Improving a Minibinder Against an Opitutae Porin

The target is a porin domain-containing protein from an Opitutae bacterium.

Target sequence: MKHTLPLLALVAAASAQTAPASGLNYDLVTISRHQRQNTVAVQGVVKDTNFLIGISTTNGNQTDYRYGQIDLGYIFKNVTNGIDATVGIIQVNGEATVYSLTLRRQWNEAYQGLEISAGYTGTLASDSTQDWIVAGTATCQAESASFVQLAYNYNKTLSFSVGLVKPDNNANDSDGDRATVFSVRAAY

Starting binder sequence: MKKVWNHLRVYIKDKDDDDVDVFEIVIPGDEDDDEDESLKFTLTDDDDDGFTITVELTVEVEEDDD

The two are predicted to dock like this:
């Protein structure tokens, strides 16, 4: 019984969700690969609200690197032209607060085809070495990061996406190289 | 009564590593589905730091034993 609790809890949460009538689905499990790291992210909308909660972890391949975080966000649906805007916060170790803004839109008709999203995360702290997971997909080590993602909804459950995450360092360091992220998403 | 589950399995293997990372997610499926479907996708990057991602989606039907 204990070995089934994490999977059962995920199944129970998915079973409590109703299918969205139309538009963008925010109840997602995402598995992402970037460089030599794998990230797993689970997010869901608090029932009868527009609050979004996310939990994510990154594990390094061939290293002992592990990182995890919890996100809290709020979804402003259809702020213009079918675009949803999500604002969020992340409390990171070392007392930094990370703020995020994500814009997300269906590229074409709802429930089929392409989605595009783009956003920005960043902290006001002067410490530029904090790690955090950007958009549930990739860990970055910078003062801020931009991202863009293109996703294809293959069916109601399975989506694939590719994205770019660009760290932005205020220091004169070139550590802010782009990272390509490949993701598999499951809607629940 | 039947219960239908979608099993998503993601396998990620780096070219220079013997180990495979496996992720499994189980999601409620449609009650109209019968057990007979699976999907498999493979993405391979052959660079020196390359990797292979394999994705399987399988419909599983649990039947009531009553």
């Amino acid at each position: 019984m204990k070995h089934t609790l994490p999977l059962l809890a995920l199944v129970a949460a998915a079973s409590a969700q109703t299918a969205p009538a139309s538009g963008l689905n925010y109840d997602l499990v995402t598995i992402s690969r970037h460089q030599r790291q794998n990230t797993v992210a689970v997010q869901g909308v608090v029932k009868d609200t527009n609050f979004l909660i996310g939990i994510s972890t990154t594990n390094g391949n061939q290293t002992d690197y592990r990182y995890g975080q919890i996100d809290l966000g709020y979804i402003f649906k259809n702020v213009t032209n079918g675009i949803d805007a999500t604002v969020g916060i992340i409390q990171v170790n070392g007392e930094a607060t990370v703020y995020s803004l994500t814009l997300r839109r269906q590229w074409n008709e709802a429930y089929q085809g392409l989605e595009i999203s783009a956003g920005y995360t960043g902290t006001l702290a002067s410490d530029s070495t904090q790690d955090w997971i950007v958009a549930g997909t990739a860990t970055c080590q910078a003062e801020s990061a931009s991202f863009v993602q293109l996703a294809y909804n293959y069916n109601k459950t399975l989506s694939f996406s590719v994205g770019l995450v660009k760290p932005d360092n205020n220091a004169n360091d070139s550590d802010g190289d782009r990272a390509t992220v490949f993701s598999v998403r499951a809607a629940y | 009564m039947k219960k239908v589950w979608n099993h998503l399995r993601v396998y990620i293997k780096d070219k220079d590593d013997d180990d495979v990372d496996v992720f499994e997610i189980v999601i409620p499926g449609d009650e109209d589905d019968d057990e007979d479907e699976s999907l498999k996708f493979t993405l391979t990057d052959d660079d020196d730091d390359g990797f292979t991602i394999t994705v399987e989606l399988t419909v599983e039907v649990e039947e009531d034993d009553d």

All structures and binding effects described here are computed predictions, and none has been measured.

Round 1 tries D14P, and the variant is predicted to bind neither better nor worse than the reference, the best design so far. At the end of the binder's first strand, D14 forms a salt bridge with target R33 and a hydrogen bond with target N61. Proline can make neither, though it still rests against N61. Those bonds appear dispensable here, and the starting design remains the reference.

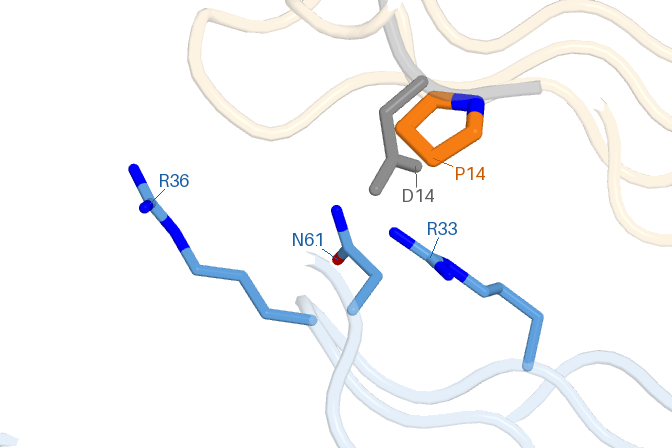
D14P near target R33, R36 and N61, with the old side chain in gray, the new one in orange and target residues in blue. The close-ups each come from a single predicted structure, whose polar contacts are dashed; the text follows the consensus of the predictions, so the two can differ.

Round 2 tries L8V+V55F, which honestly looks like a step backward in the predictions. Binder L8, in the first strand, and V55, in the fourth, both lean on target V184, and V55 also meets F160. With one shrunk and the other enlarged, the binder has no reliable placement. This round cannot say which substitution is responsible, and both are dropped.

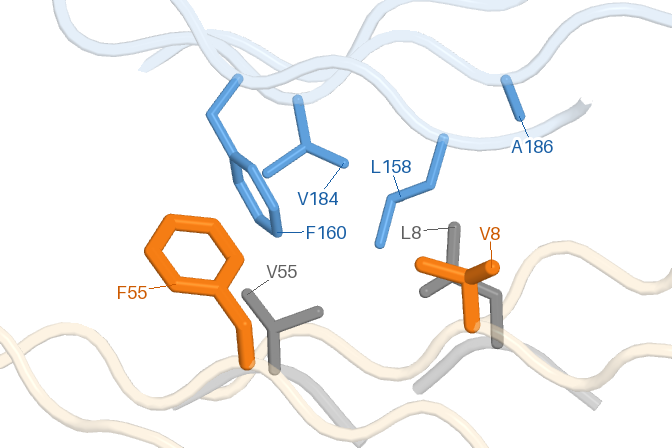
L8V+V55F beside target L158, F160, V184 and A186.

In round 3, the F41L substitution is predicted to be neutral for affinity. In the binder's third strand, F41 lies against target Y154 and F160. Leucine keeps only F160, while binder L8 and V55 now reach target L158. A smaller nonpolar side chain seems adequate, but the reference stays.

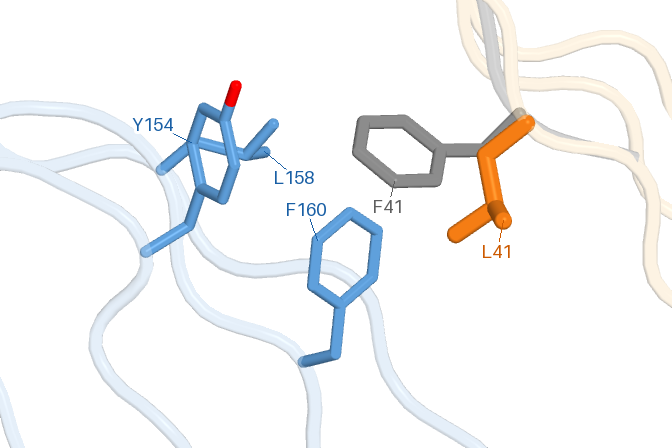
F41L beside target Y154, L158 and F160.

In round 4, D16N+F41V leaves the binder's modelled hold on the target about as it was. Neutral asparagine gives up the binder loop's salt bridge with target R36 and its hydrogen bond with Q62. Valine, like leucine, keeps target F160 and loses Y154. The binder seems to absorb these losses, though neither substitution is kept.

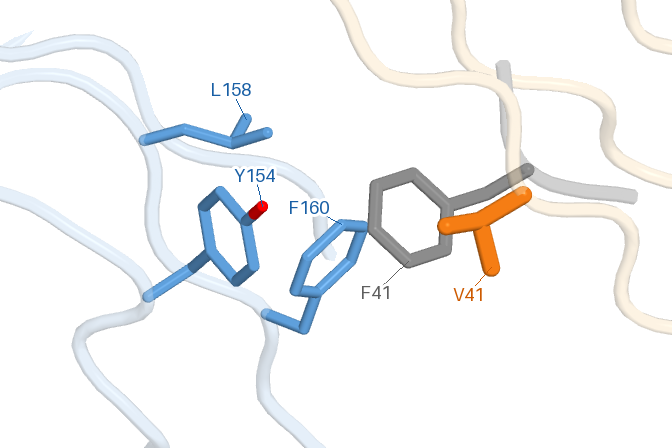
F41V beside target Y154, L158 and F160.

Round 5 tries D33E, and the computed call is no real difference. Aspartate in this binder loop has no lasting partner, and the longer glutamate only grazes target T157. Binder L39 and V55 pick up target L158, with no evident benefit. The reference is unchanged.

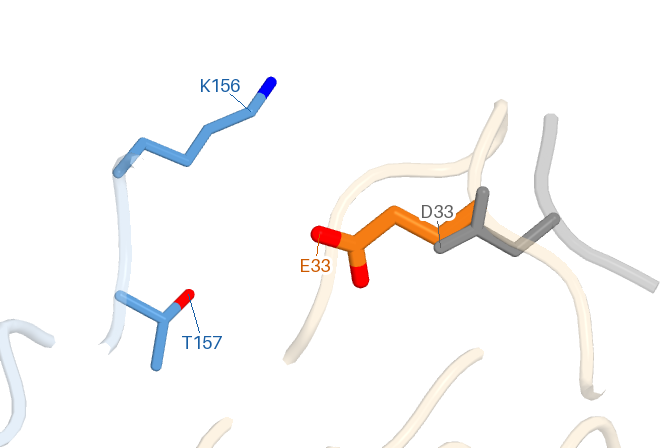
D33E near target K156 and T157.

In round 6, the E37Q variant is predicted to bind about as well as the reference. Neither side chain at this third-strand binder position engages the target steadily, which may be why removing the charge matters little. Binder L57 gains a contact with target T157, but the variant is set aside.

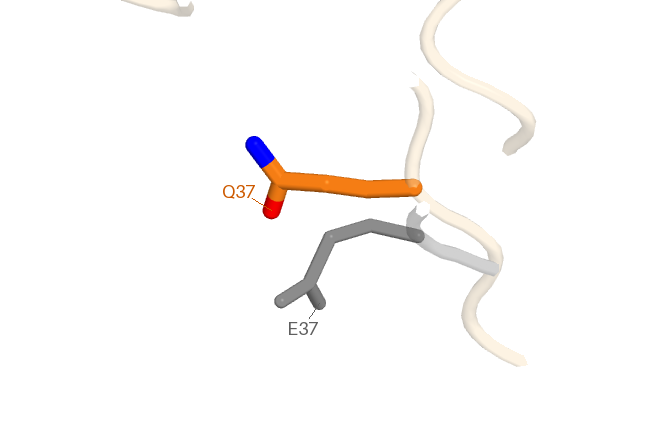
E37Q, with no target residue close enough to be drawn.

Round 7 tries D33E+T42D, and honestly, the predictions make it look like a large improvement. Binder E33 now lies along target K156 and forms a salt bridge with it, a natural pairing of long, oppositely charged side chains. Position 42, in the binder's third strand, has no steady target partner before or after. Hydrogen bonds also appear from binder D17 to target Q62, D34 to T157, and E37 to Y154.

Since D33E alone made no difference, T42D presumably contributes indirectly, but it is never tested alone, so the credit belongs to the pair. Both are carried forward as the new reference.

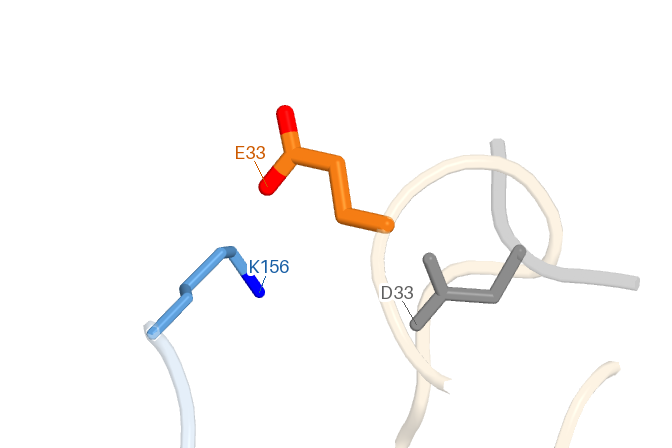
D33E beside target K156, with the old binder laid onto the new pose.

In round 8, L43F+D46E is predicted to reduce affinity sharply. Binder L43, in the third strand, sits against target F182, whereas phenylalanine meets F160 instead. Binder D46, in the following loop, skims target R178 and T180, and glutamate finds no regular partner. The binder shifts, losing the links from its E33 to target K156 and its D34 to T157. The two substitutions cannot be separated here, and neither is kept.

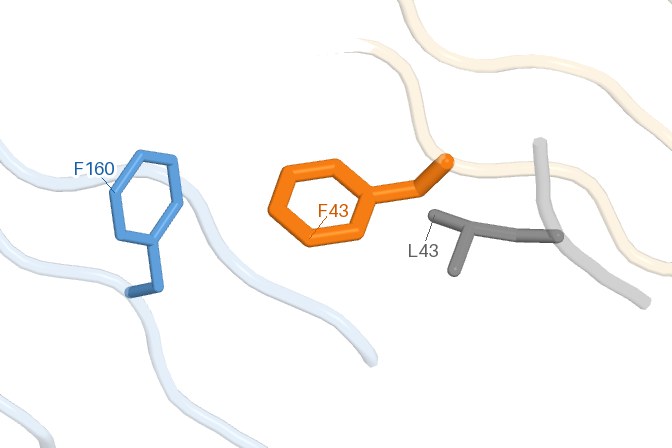
L43F beside target F160, with the old binder laid onto the new pose.

In round 9, D34T leaves the binder's predicted hold tighter. Threonine gives up this binder loop's hydrogen bond to target T157 and makes no steady replacement. Binder E33 also loses its salt bridge with target K156, and binder D45 its bond to the backbone of target Q35. However, binder D46 settles against target A179 and T180, hydrogen bonding to the side chain and backbone of T180. The benefit may come from this distant adjustment, since the local contacts do not explain it. D34T joins the reference.

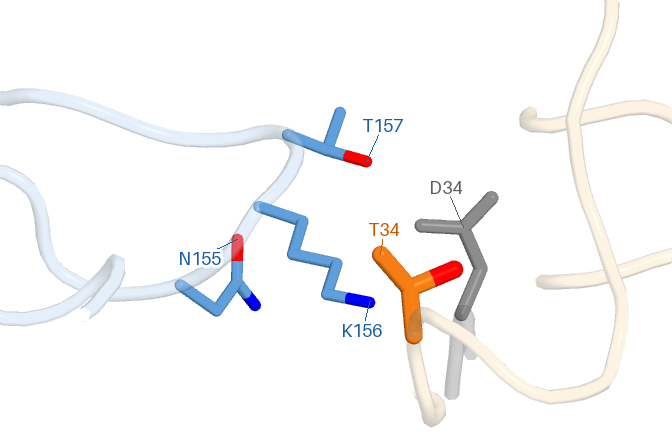
D34T near target N155, K156 and T157.

Round 10 tries I25F, and the modelled call is a tie. In the binder's second strand, I25 covers target V29 and I31. Phenylalanine keeps both and extends to V40. This nonpolar patch seems to have room for a ring without rewarding it, so I25 stays.

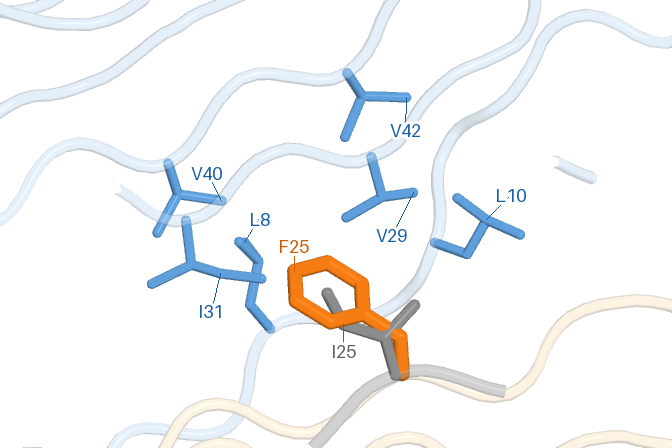
I25F near target V29, I31 and V40, with the old binder laid onto the new pose.

In round 11, the I25F+L43F variant looks like a far worse binder than the reference in the predictions. Binder F25 makes the same contacts as in the previous round, while F43 again trades target F182 for F160. Binder E33 lets go of target K156, and binder E37 of Y154. Because I25F alone was neutral, suspicion falls on L43F. The pair is discarded.

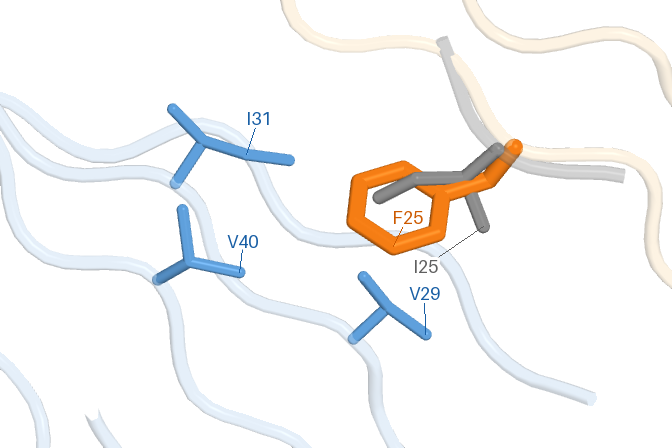
I25F beside target V29, I31 and V40.

Round 12 tries L43F alone, which honestly looks like a large step backward in predicted binding. The switch from target F182 to F160 recurs, as does the release of target K156 and Y154 by binder E33 and E37. This substitution is therefore enough to do the damage. The larger, rigid ring probably cannot take leucine's place against F182, so L43 stays.

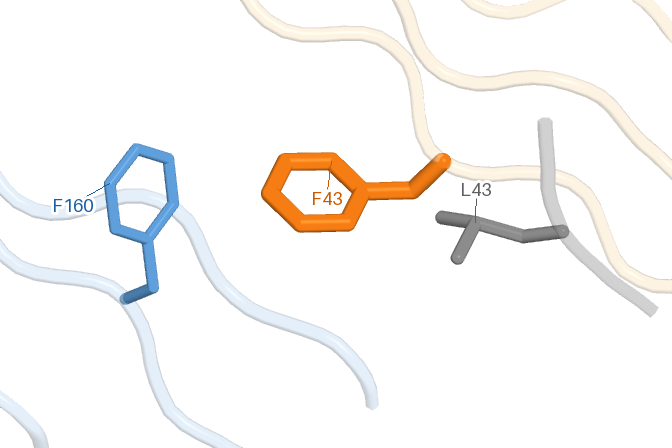
L43F beside target F160, with the old binder laid onto the new pose.

In round 13, the V55F substitution greatly reduces computed affinity. Binder V55 nestles among target L158, F160 and V184, and with phenylalanine there the complex has no trustworthy arrangement. The likely reason is crowding in a space suited to a small side chain, which would also account for round 2. Valine is retained.

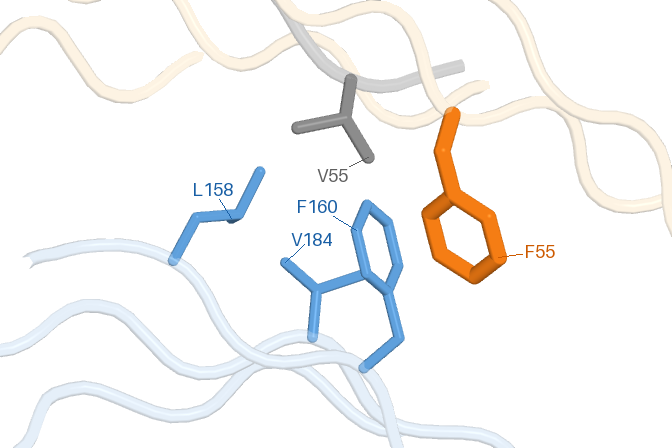
V55F among target L158, F160 and V184.

In round 14, I53M leaves the modelled hold much looser. Both side chains at this fourth-strand binder position only brush target R33, F182 and V184, so the direct contacts offer no explanation. Farther away, binder E33 and E37 lose target K156 and Y154. Branched isoleucine may brace the strand better than flexible methionine does, and it stays.

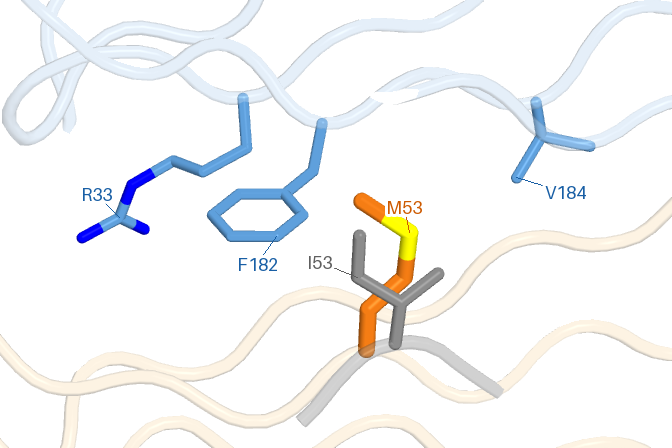
I53M near target R33, F182 and V184.

Round 15 tries F41H, and the predicted call is far worse. Histidine still touches target F160, but binder V55 loses its contact with that residue. Leucine and valine were tolerated at position 41 in the starting design, so polarity is a likelier problem than size: histidine brings hydrogen-bonding nitrogens to an oily surface. The reference keeps F41.

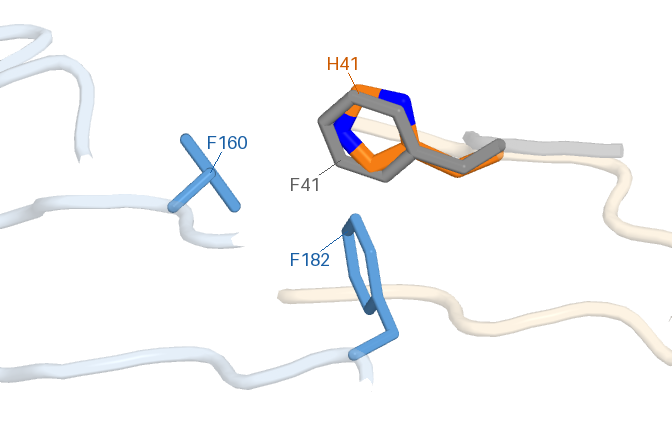
F41H near target F160 and F182.

In round 16, the F51K variant is predicted to bind far more weakly than the reference. Binder F51, in the fourth strand, lies against target R33 and F182, and with lysine no dependable docking emerges. Losing the ring and placing a positive charge near arginine could both hurt. The substitution is rejected.

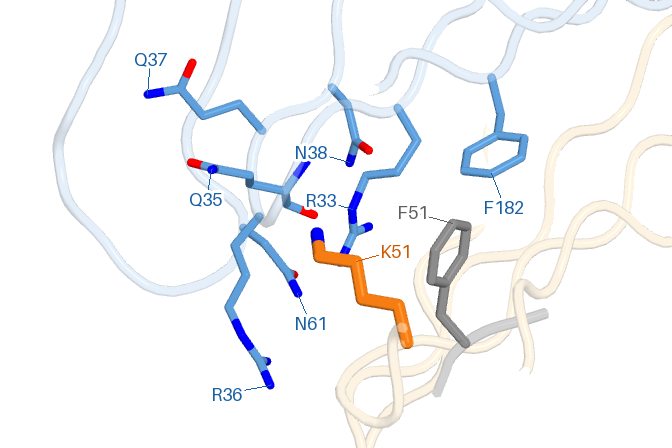
F51K near target R33, R36 and F182, with the variant laid onto the earlier design's pose.

Round 17 tries D14Y+I25Y, and honestly, the computed result is a major setback. Binder D14 pairs with target R33 and R36 in the reference, and I25 covers V29 and I31. The variant docks differently, with binder Y14 just reaching target Y154 and N155, and binder Y25 meeting F160 and F182 and hydrogen bonding to the backbone of S161. Earlier rounds tolerated losing the charge at 14 and adding a ring at 25, so bulk at 14 or the hydroxyl at 25 might be responsible. Neither tyrosine is tested alone, and neither is kept.

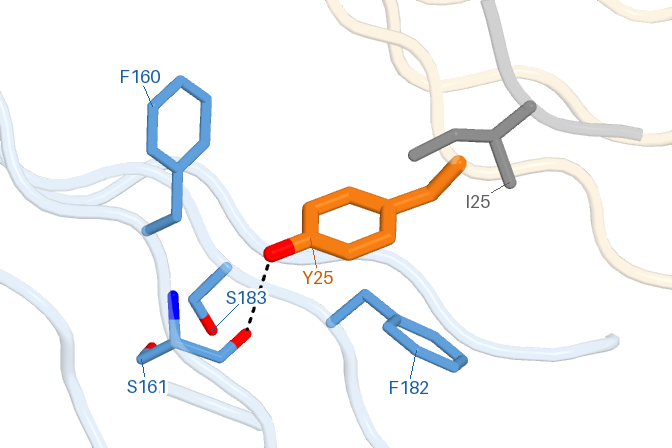
I25Y near target F160, S161 and F182, with the old binder laid onto the new pose.

In round 18, the I12W substitution is predicted to cut affinity severely. Binder I12, in the first strand, rests against target R33, and with tryptophan the binder's position becomes uncertain. The double ring is probably too bulky for this spot, so I12 stays.

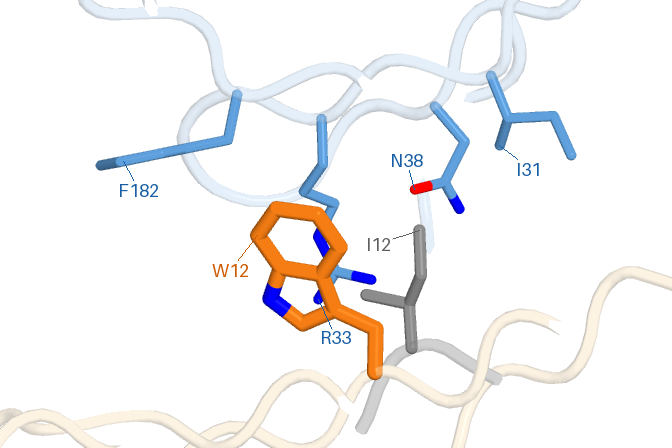
I12W near target I31, R33, N38 and F182.

The best design is the reference from round 9, carrying D33E+D34T+T42D. It is predicted to bind far better than the starting design, and its interface is modelled with confidence.

Final binder sequence: MKKVWNHLRVYIKDKDDDDVDVFEIVIPGDEDETEDESLKFDLTDDDDDGFTITVELTVEVEEDDD

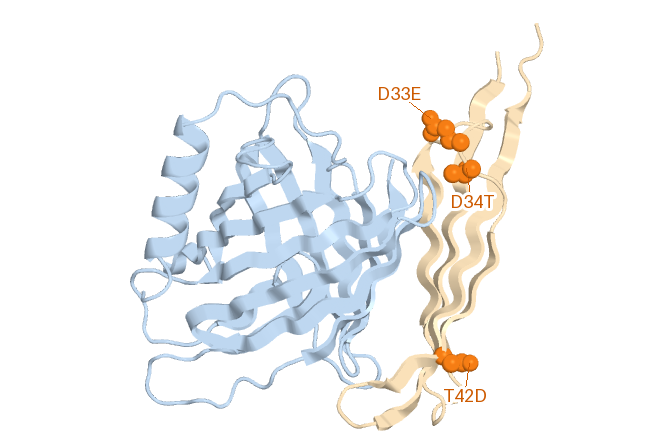
The whole final complex, with the target in pale blue, the binder in pale orange and the side chains that differ from the start as orange spheres.

Against this target, the predictions favor a closely fitted nonpolar face on the binder's strands. They favor a small side chain at binder position 55 among target L158, F160 and V184, leucine at 43 against F182, phenylalanine at 51 against R33 and F182, and isoleucine at 12 and 53. Binder position 41 appears to need a nonpolar side chain against target F160, with some freedom in size, and position 25 accepts isoleucine or phenylalanine over V29 and I31. Binder V10, F23 and L39 add to this face but are untested.

Around that face, the predictions favor binder E33 together with D42, and threonine at 34. In the best design, binder E33 meets target K156, E37 meets Y154 and D46 meets T180, while aspartates pair with target R33 and R36, though single salt bridges can be expendable. The changes to avoid, according to the predictions, are bulky rings at binder positions 12, 43 and 55, histidine at 41, lysine at 51, methionine at 53, and tyrosines at 14 and 25 together.